Design review of an antibody Fv against a Microcystis DUF4327 domain-containing protein

Target sequence: MTKQAVAHPMVKFQRKASKWIDAKVVKPSDSIWKLALLYGDEWAYWKQELLDFGFSMQDPLSEVVAVEAWDEE

Starting Fv: VH: QVQLKESGPGLVAPSQSLSITCTVSGFSLTDYSVHWVRQPPGKGLEWLGVIFASGYAAYNSALMSRLSINRDNSKSQVFLKLNSLQTDDTAIYYCARVSWLGEAMSVYWGQGTLVTVSA VL: DIQMTQSPASLSASVGETVTITCRASENIKDRLAWYQHKQGKSPQLLVYNANNLAEGVPSRFSGSGSGTQFSLKINSLQPEDFGSYYCQHYFNGRRTFGGGTKLEIK

This is the structural model for those sequences.
Amino acid sequence: MTKQAVAHPMVKFQRKASKWIDAKVVKPSDSIWKLALLYGDEWAYWKQELLDFGFSMQDPLSEVVAVEAWDEE
Amino acid sequence: QVQLKESGPGLVAPSQSLSITCTVSGFSLTDYSVHWVRQPPGKGLEWLGVIFASGYAAYNSALMSRLSINRDNSKSQVFLKLNSLQTDDTAIYYCARVSWLGEAMSVYWGQGTLVTVSA
Amino acid sequence: DIQMTQSPASLSASVGETVTITCRASENIKDRLAWYQHKQGKSPQLLVYNANNLAEGVPSRFSGSGSGTQFSLKINSLQPEDFGSYYCQHYFNGRRTFGGGTKLEIK
């Protein structure tokens, strides 16, 4: 069985976004842009990854957190 | 100043493995994704896979059992390996960097390297 | 993987004509679609991203349209340098799929 050494980056993003939604810092209906201030210096990196995965900064956070499997067909 | 250059074996026998190196300059592999694309003679472009800035790799599902992408960040190199070669793996192989300035996409391509799979 | 069906496979047109190439996705990809030009002996070049945004340096006679599953590339006032092959590509889910391509020949 072959495993990747690196965790899926969108799983990491999804987990953190879910925690902020649970804590009511943001709402599921908020745009992904809303997270820019919360990430601070890391935002430039995460913006590139999100765009590479096909998200727009105007997409609602619910679209990220609703994904159940990132690499399955 | 951004550059990518593929280096491959030229001619390889069937059933062997293909190894191609993409050497990059002008950027860090930890900041941008690098993609692999090939074009068989007389056919269209085929996306092979990506290694993301994180180091996570994703692959074309039709090839994923034979294909791996790895990198060495300190050498600014990305590696494509394709096992169990067949003659229809003959193609020009490209590496490319996708980047976003704001939300504007840009793509930097290597010049491509021809790999011929022949007995 | 999301399939991309591109048509026509080949097209002949005269300089000055307007041509349209279409692409259909097997799933909703919103606007995450790019168009590439590929001339023999050269690397591919990005023409359009996010369905309808021209990449830097691309002439305004090129335009993209569509969303969801149906997309088009239009080339107005065809020039001799426009012949070559054209490909759509989605980038909706971290993965990519090219369409089968359209070979544009100047008649």

The site on this DUF4327 protein centres on a helix carrying Y45, Q48, E49, L51, D52 and F53, and the following loop, G54 to D59. Helical E63 and loops near both termini complete a largely acidic surface with exposed hydrophobic side chains. The starting heavy chain (HC) mainly covers the central helix and N-terminal segment, while the light chain (LC) meets the G54 loop.

Binder residues carry an HC or LC prefix, unprefixed residues are the target's, and numbering is sequential along each chain. All structures and binding effects here are computed predictions, not experimental findings.

1. LC Y91->K with LC R95->F makes the starting design bind worse in the prediction, and neither is kept. The lysine hydrogen-bonds to the L51 backbone and rests against G54, where tyrosine made only glancing contact, while the phenylalanine gives up a faint touch on D71. Other contacts form, but HC W100 loses its backbone hydrogen bond to Q48 and LC R32 leaves F55. Neither substitution can be blamed alone.

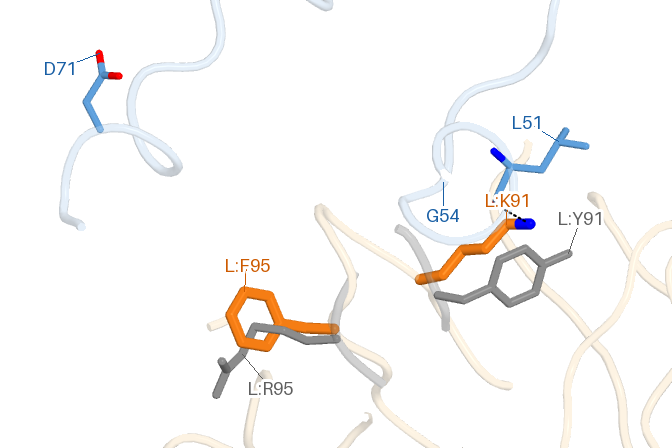
LC Y91->K and LC R95->F, with old side chains gray, new ones orange, and target L51, G54 and D71 blue. Throughout, dashed lines are the polar contacts of just the one model drawn; some don't hold up in repeat predictions, and the text doesn't count them.

2. HC W100->I leaves the predicted hold on the target far looser. The tryptophan lies against Q48 and L51 and hydrogen-bonds to D52 and, through its backbone, Q48. The mutant cannot be placed reliably, plausibly because isoleucine lacks both the broad ring and its hydrogen-bond donor.

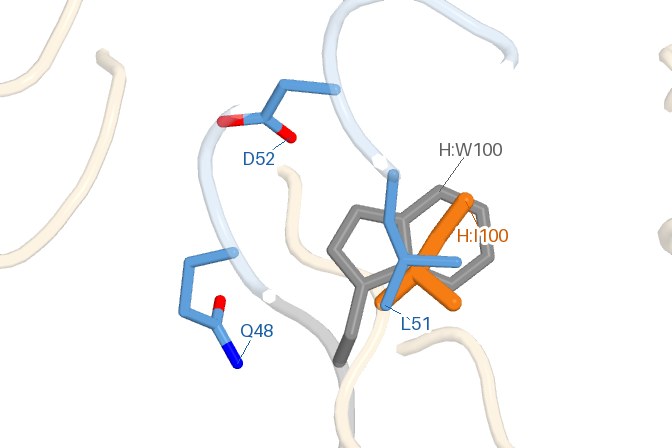
HC W100->I, overlaid on the earlier pose beside Q48, L51 and D52.

3. With LC Y91->F, the binder is predicted to bind about as strongly as the starting design, which stays. Both rings only graze D52 to G54, suggesting that the hydroxyl contributes little. LC K30 loses its salt bridge to D59 without evident cost.

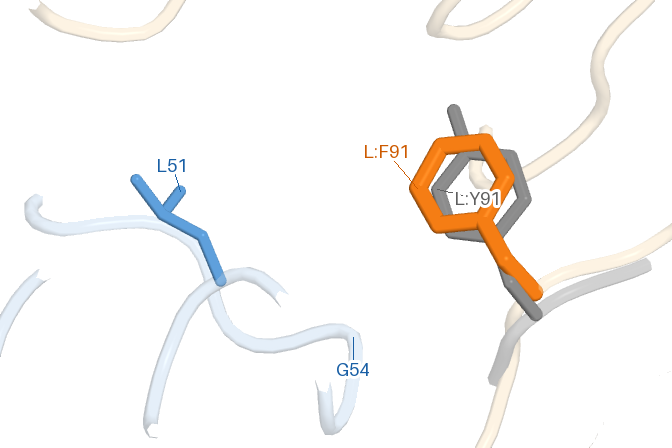
LC Y91->F beside L51 and G54.

4. The binder bearing LC R32->S falls far short of the starting design in the model. Arginine runs along G54, F55 and S56, hydrogen-bonds to the G54 backbone and forms a salt bridge with D59. Serine has neither the reach nor the charge, which may explain why no dependable binding geometry emerges.

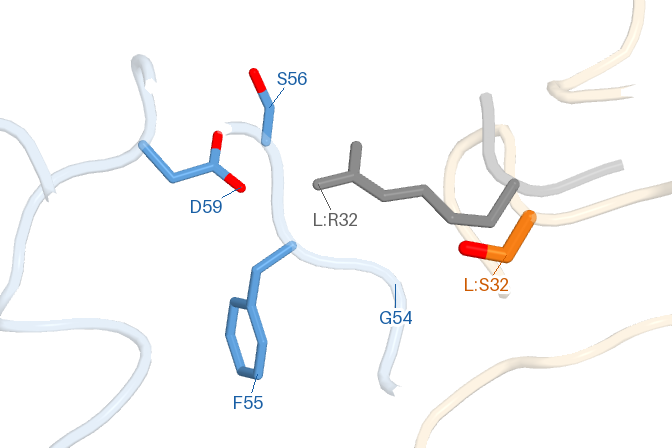
LC R32->S beside G54, F55, S56 and D59.

5. The LC R32->E mutant is expected to bind far less tightly than the starting design. Its placement is also uncertain, but replacing the partner of D59 with a carboxylate probably turns attraction into repulsion. Arginine stays.

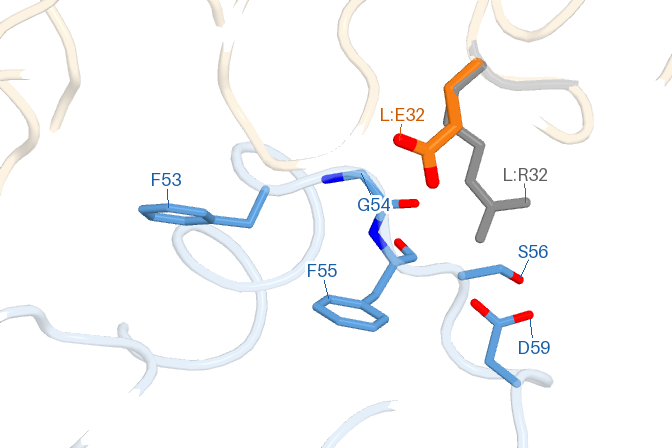
LC R32->E, overlaid on the earlier pose beside F53 to S56 and D59.

6. LC G94->L makes predicted binding much worse and is dropped. The glycine sits at the edge of contact with D52 and F53, and the mutant yields no trustworthy complex. Leucine may crowd the helix end or disfavour a loop shape that glycine allows.

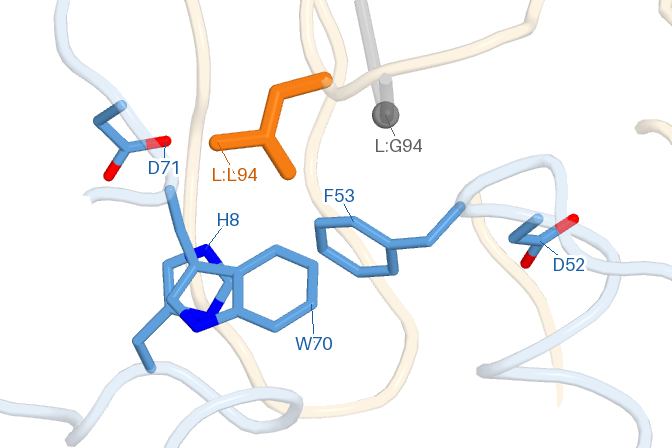
LC G94->L, overlaid on the earlier pose beside H8, D52, F53, W70 and D71.

7. LC N93->L leaves the modelled hold tighter and is carried forward. Asparagine only brushes F53, whereas leucine settles against F55 and forms a backbone-to-backbone hydrogen bond with F53. A nonpolar side chain appears better suited to this aromatic patch.

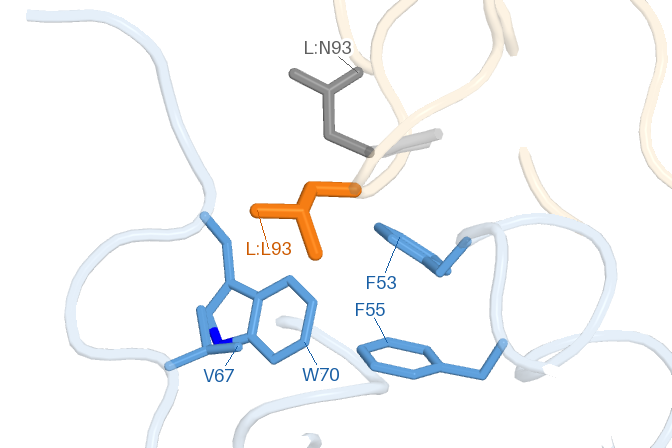
LC N93->L beside F53, F55, V67 and W70.

8. With HC A53->I, the binder is predicted to bind more strongly than the best design so far, and the substitution is kept. Alanine reaches only Y45, while isoleucine also meets Q48, although HC Y32 loses contact with that residue. Fuller coverage of the helix face is the likely benefit.

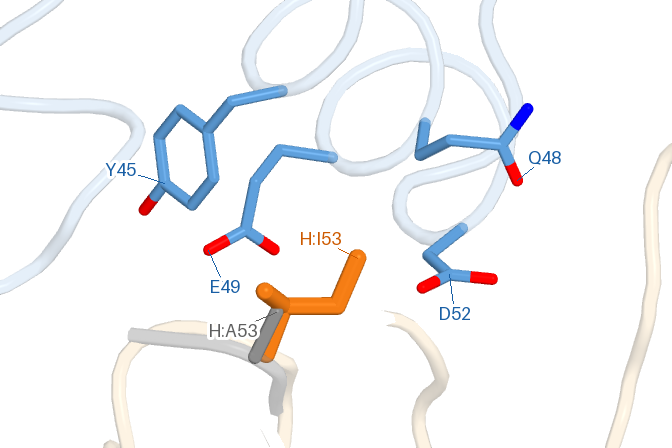
HC A53->I beside Y45, Q48, E49 and D52.

9. The binder bearing HC W100->I, now alongside LC L93 and HC I53, underperforms the best design so far in the prediction. Isoleucine retains contact with L51 but loses the hydrogen bonds to Q48 and D52. HC E103 also leaves L51 and M57, and LC R96 releases the D52 backbone. The penalty is smaller than before, perhaps cushioned by the added packing elsewhere, but tryptophan stays.

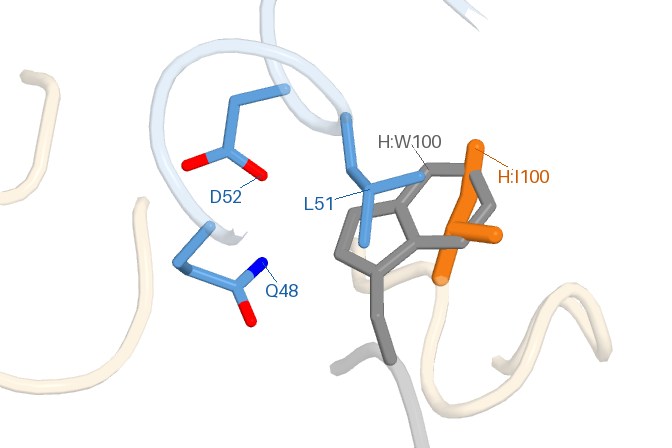
HC W100->I beside Q48, L51 and D52.

10. The mutant combining LC K30->H and LC G94->Y is expected to bind far less tightly than the best design so far, and is discarded. Histidine forfeits the salt bridges to D59 and E63. Tyrosine contacts F53 and W70 but loses the backbone hydrogen bond that glycine now makes with F53. The effects cannot be separated, though the result agrees with mutant 6 in disfavouring bulk in place of LC G94.

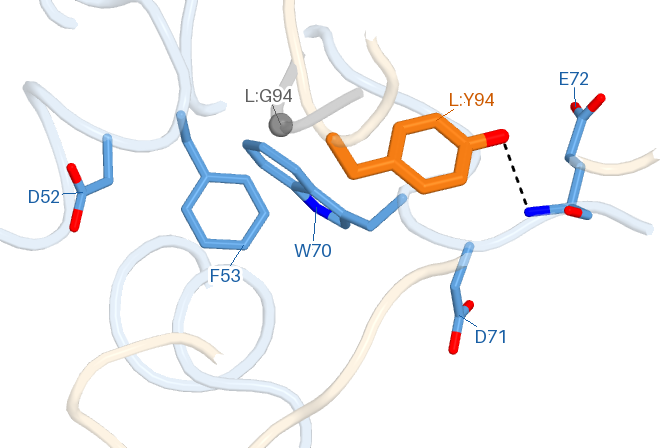
LC G94->Y beside D52, F53, W70, D71 and E72.

11. HC S99->G with LC Y91->N makes predicted binding better, and both are carried forward. The glycine just reaches Q48, where serine had no lasting target contact. The asparagine trades tyrosine's marginal contacts for a hydrogen bond to the D52 backbone. HC W100 gains Q48, LC R32 gains E63, and LC L93 gains V67 while losing its backbone bond to F53. Smaller residues may let both loops seat better, but the credit belongs to the pair.

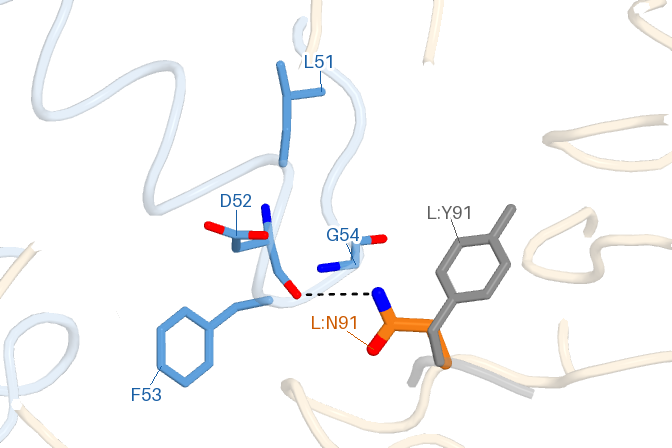
LC Y91->N beside L51, D52, F53 and G54.

12. HC S33->G with LC L93->A leaves the computed hold far looser than in the best design so far, and neither is kept. Glycine removes the serine's hydrogen bond to D52, and alanine cannot span F55, V67 and W70 as leucine does. LC R32 also loses E63. Either the polar or the hydrophobic loss could dominate.

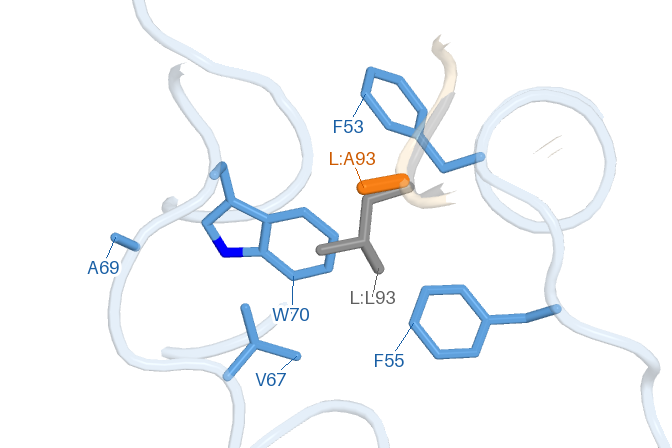
LC L93->A beside F53, F55, V67, A69 and W70.

13. With LC R32->K, predicted binding is about as strong as in the best design so far, and arginine stays. Lysine remains against G54 and hydrogen-bonds to S56, but lacks the G54 backbone bond and the salt bridges to D59 and E63. Set beside serine and glutamate, it suggests that a long, positive side chain matters more than any particular pairing.

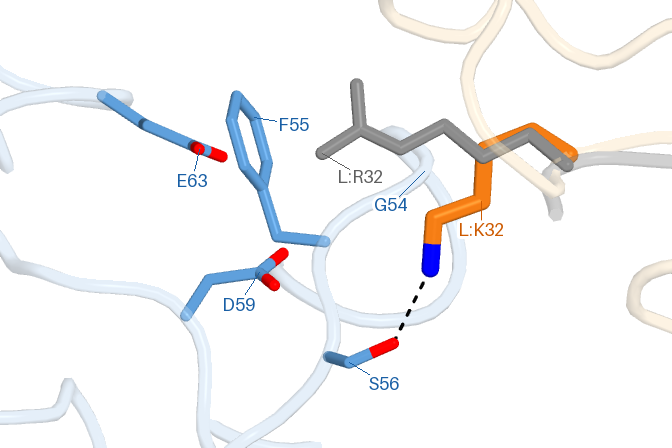
LC R32->K beside G54, F55, S56, D59 and E63.

14. The binder bearing HC V98->T performs like the best design so far in the model and is not adopted. The two similarly shaped residues only skim D52, and the added hydroxyl finds no target partner.

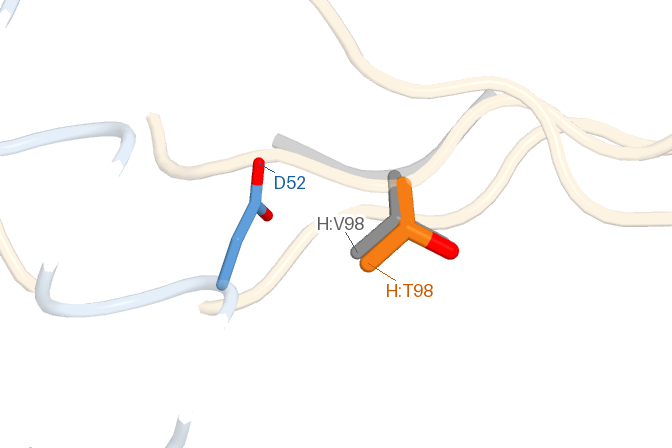
HC V98->T beside D52.

15. The HC I53->V mutant is expected to bind about as well as the best design so far, which keeps isoleucine. Isoleucine now lies against Y45 and E49, and valine covers both plus Q48. The shorter branched side chain seems sufficient.

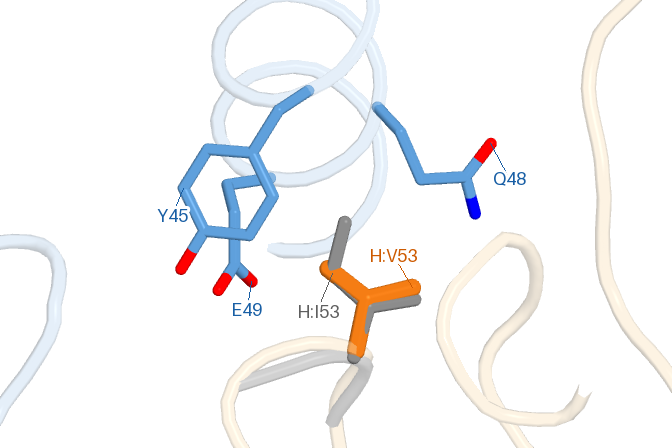
HC I53->V beside Y45, Q48 and E49.

16. LC K30->R makes no clear difference to predicted binding and is not kept. Lysine pairs with E63, while arginine pairs with both D59 and E63. The extra salt bridge may add little because LC R32 already engages D59.

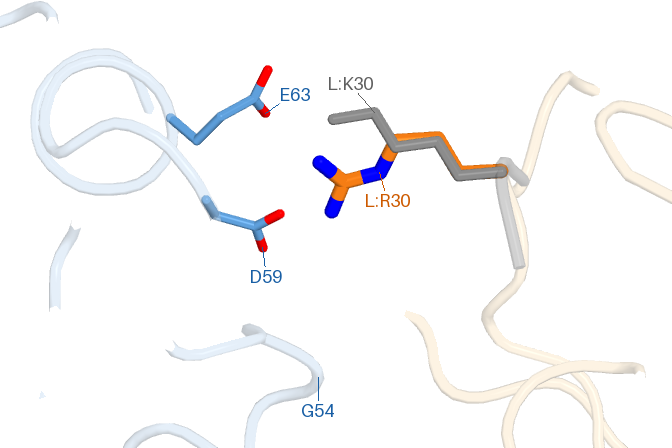
LC K30->R beside G54, D59 and E63.

17. HC I53->L leaves the modelled hold about as it was, so isoleucine stays. Leucine keeps Y45 and E49 and adds Q48, while HC W100 loses its packing against Q48 and LC R95 gains a salt bridge to E72. This position appears tolerant of different aliphatic shapes.

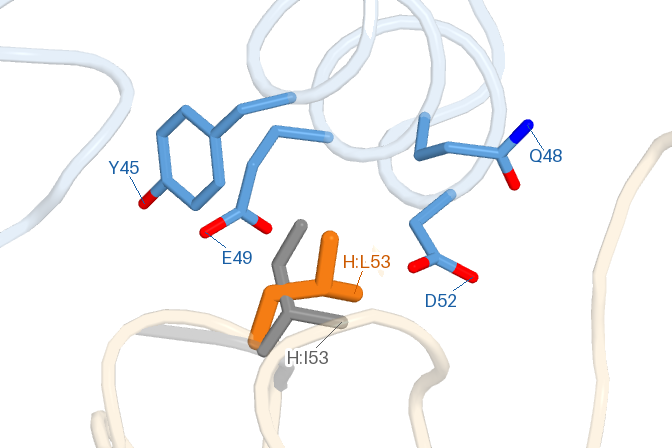
HC I53->L beside Y45, Q48, E49 and D52.

18. With HC S54->R, the binder is predicted to bind far more weakly than the best design so far, and serine stays. Serine fits against P9 and hydrogen-bonds to E49 through both backbone and side chain. Arginine touches P9, W46 and E49 but loses those bonds and forms no salt bridge. HC Y56 leaves Q4 and V6, and HC A57 loses its backbone bond to Q4, suggesting that the added bulk displaces the target's N-terminal segment.

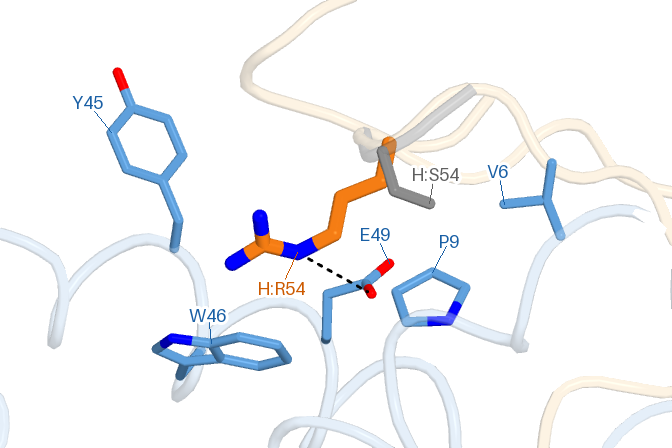
HC S54->R beside V6, P9, Y45, W46 and E49.

The best design overall is mutant 11, carrying HC A53->I, HC S99->G, LC Y91->N and LC N93->L. It is predicted to bind far better than the start, with a confidently modelled interface.

Final Fv: VH: QVQLKESGPGLVAPSQSLSITCTVSGFSLTDYSVHWVRQPPGKGLEWLGVIFISGYAAYNSALMSRLSINRDNSKSQVFLKLNSLQTDDTAIYYCARVGWLGEAMSVYWGQGTLVTVSA VL: DIQMTQSPASLSASVGETVTITCRASENIKDRLAWYQHKQGKSPQLLVYNANNLAEGVPSRFSGSGSGTQFSLKINSLQPEDFGSYYCQHNFLGRRTFGGGTKLEIK

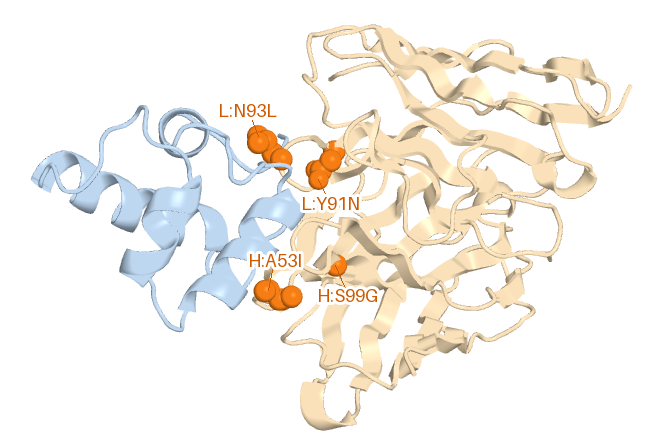
The final complex, with the target pale blue, the binder pale orange and side chains that differ from the start as orange spheres.

On the central helix, the predictions favour tryptophan at HC 100 against Q48 and L51, and isoleucine, valine or leucine at HC 53 against Y45. HC F52 covers D52 and F53, though it is untested. D52 takes hydrogen bonds from HC S33 at its side chain and from LC N91 and LC R96 at its backbone, with the benefit of LC N91 seen only alongside HC G99.

Beyond the helix, they favour leucine at LC 93 for the F55, V67 and W70 patch, and arginine or lysine at LC 30 and LC 32 near D59 and E63. They argue against short or acidic residues at LC 32 and against bulk in place of LC G94 or HC S54, where even a positive charge beside E49 does not make up for the lost fit.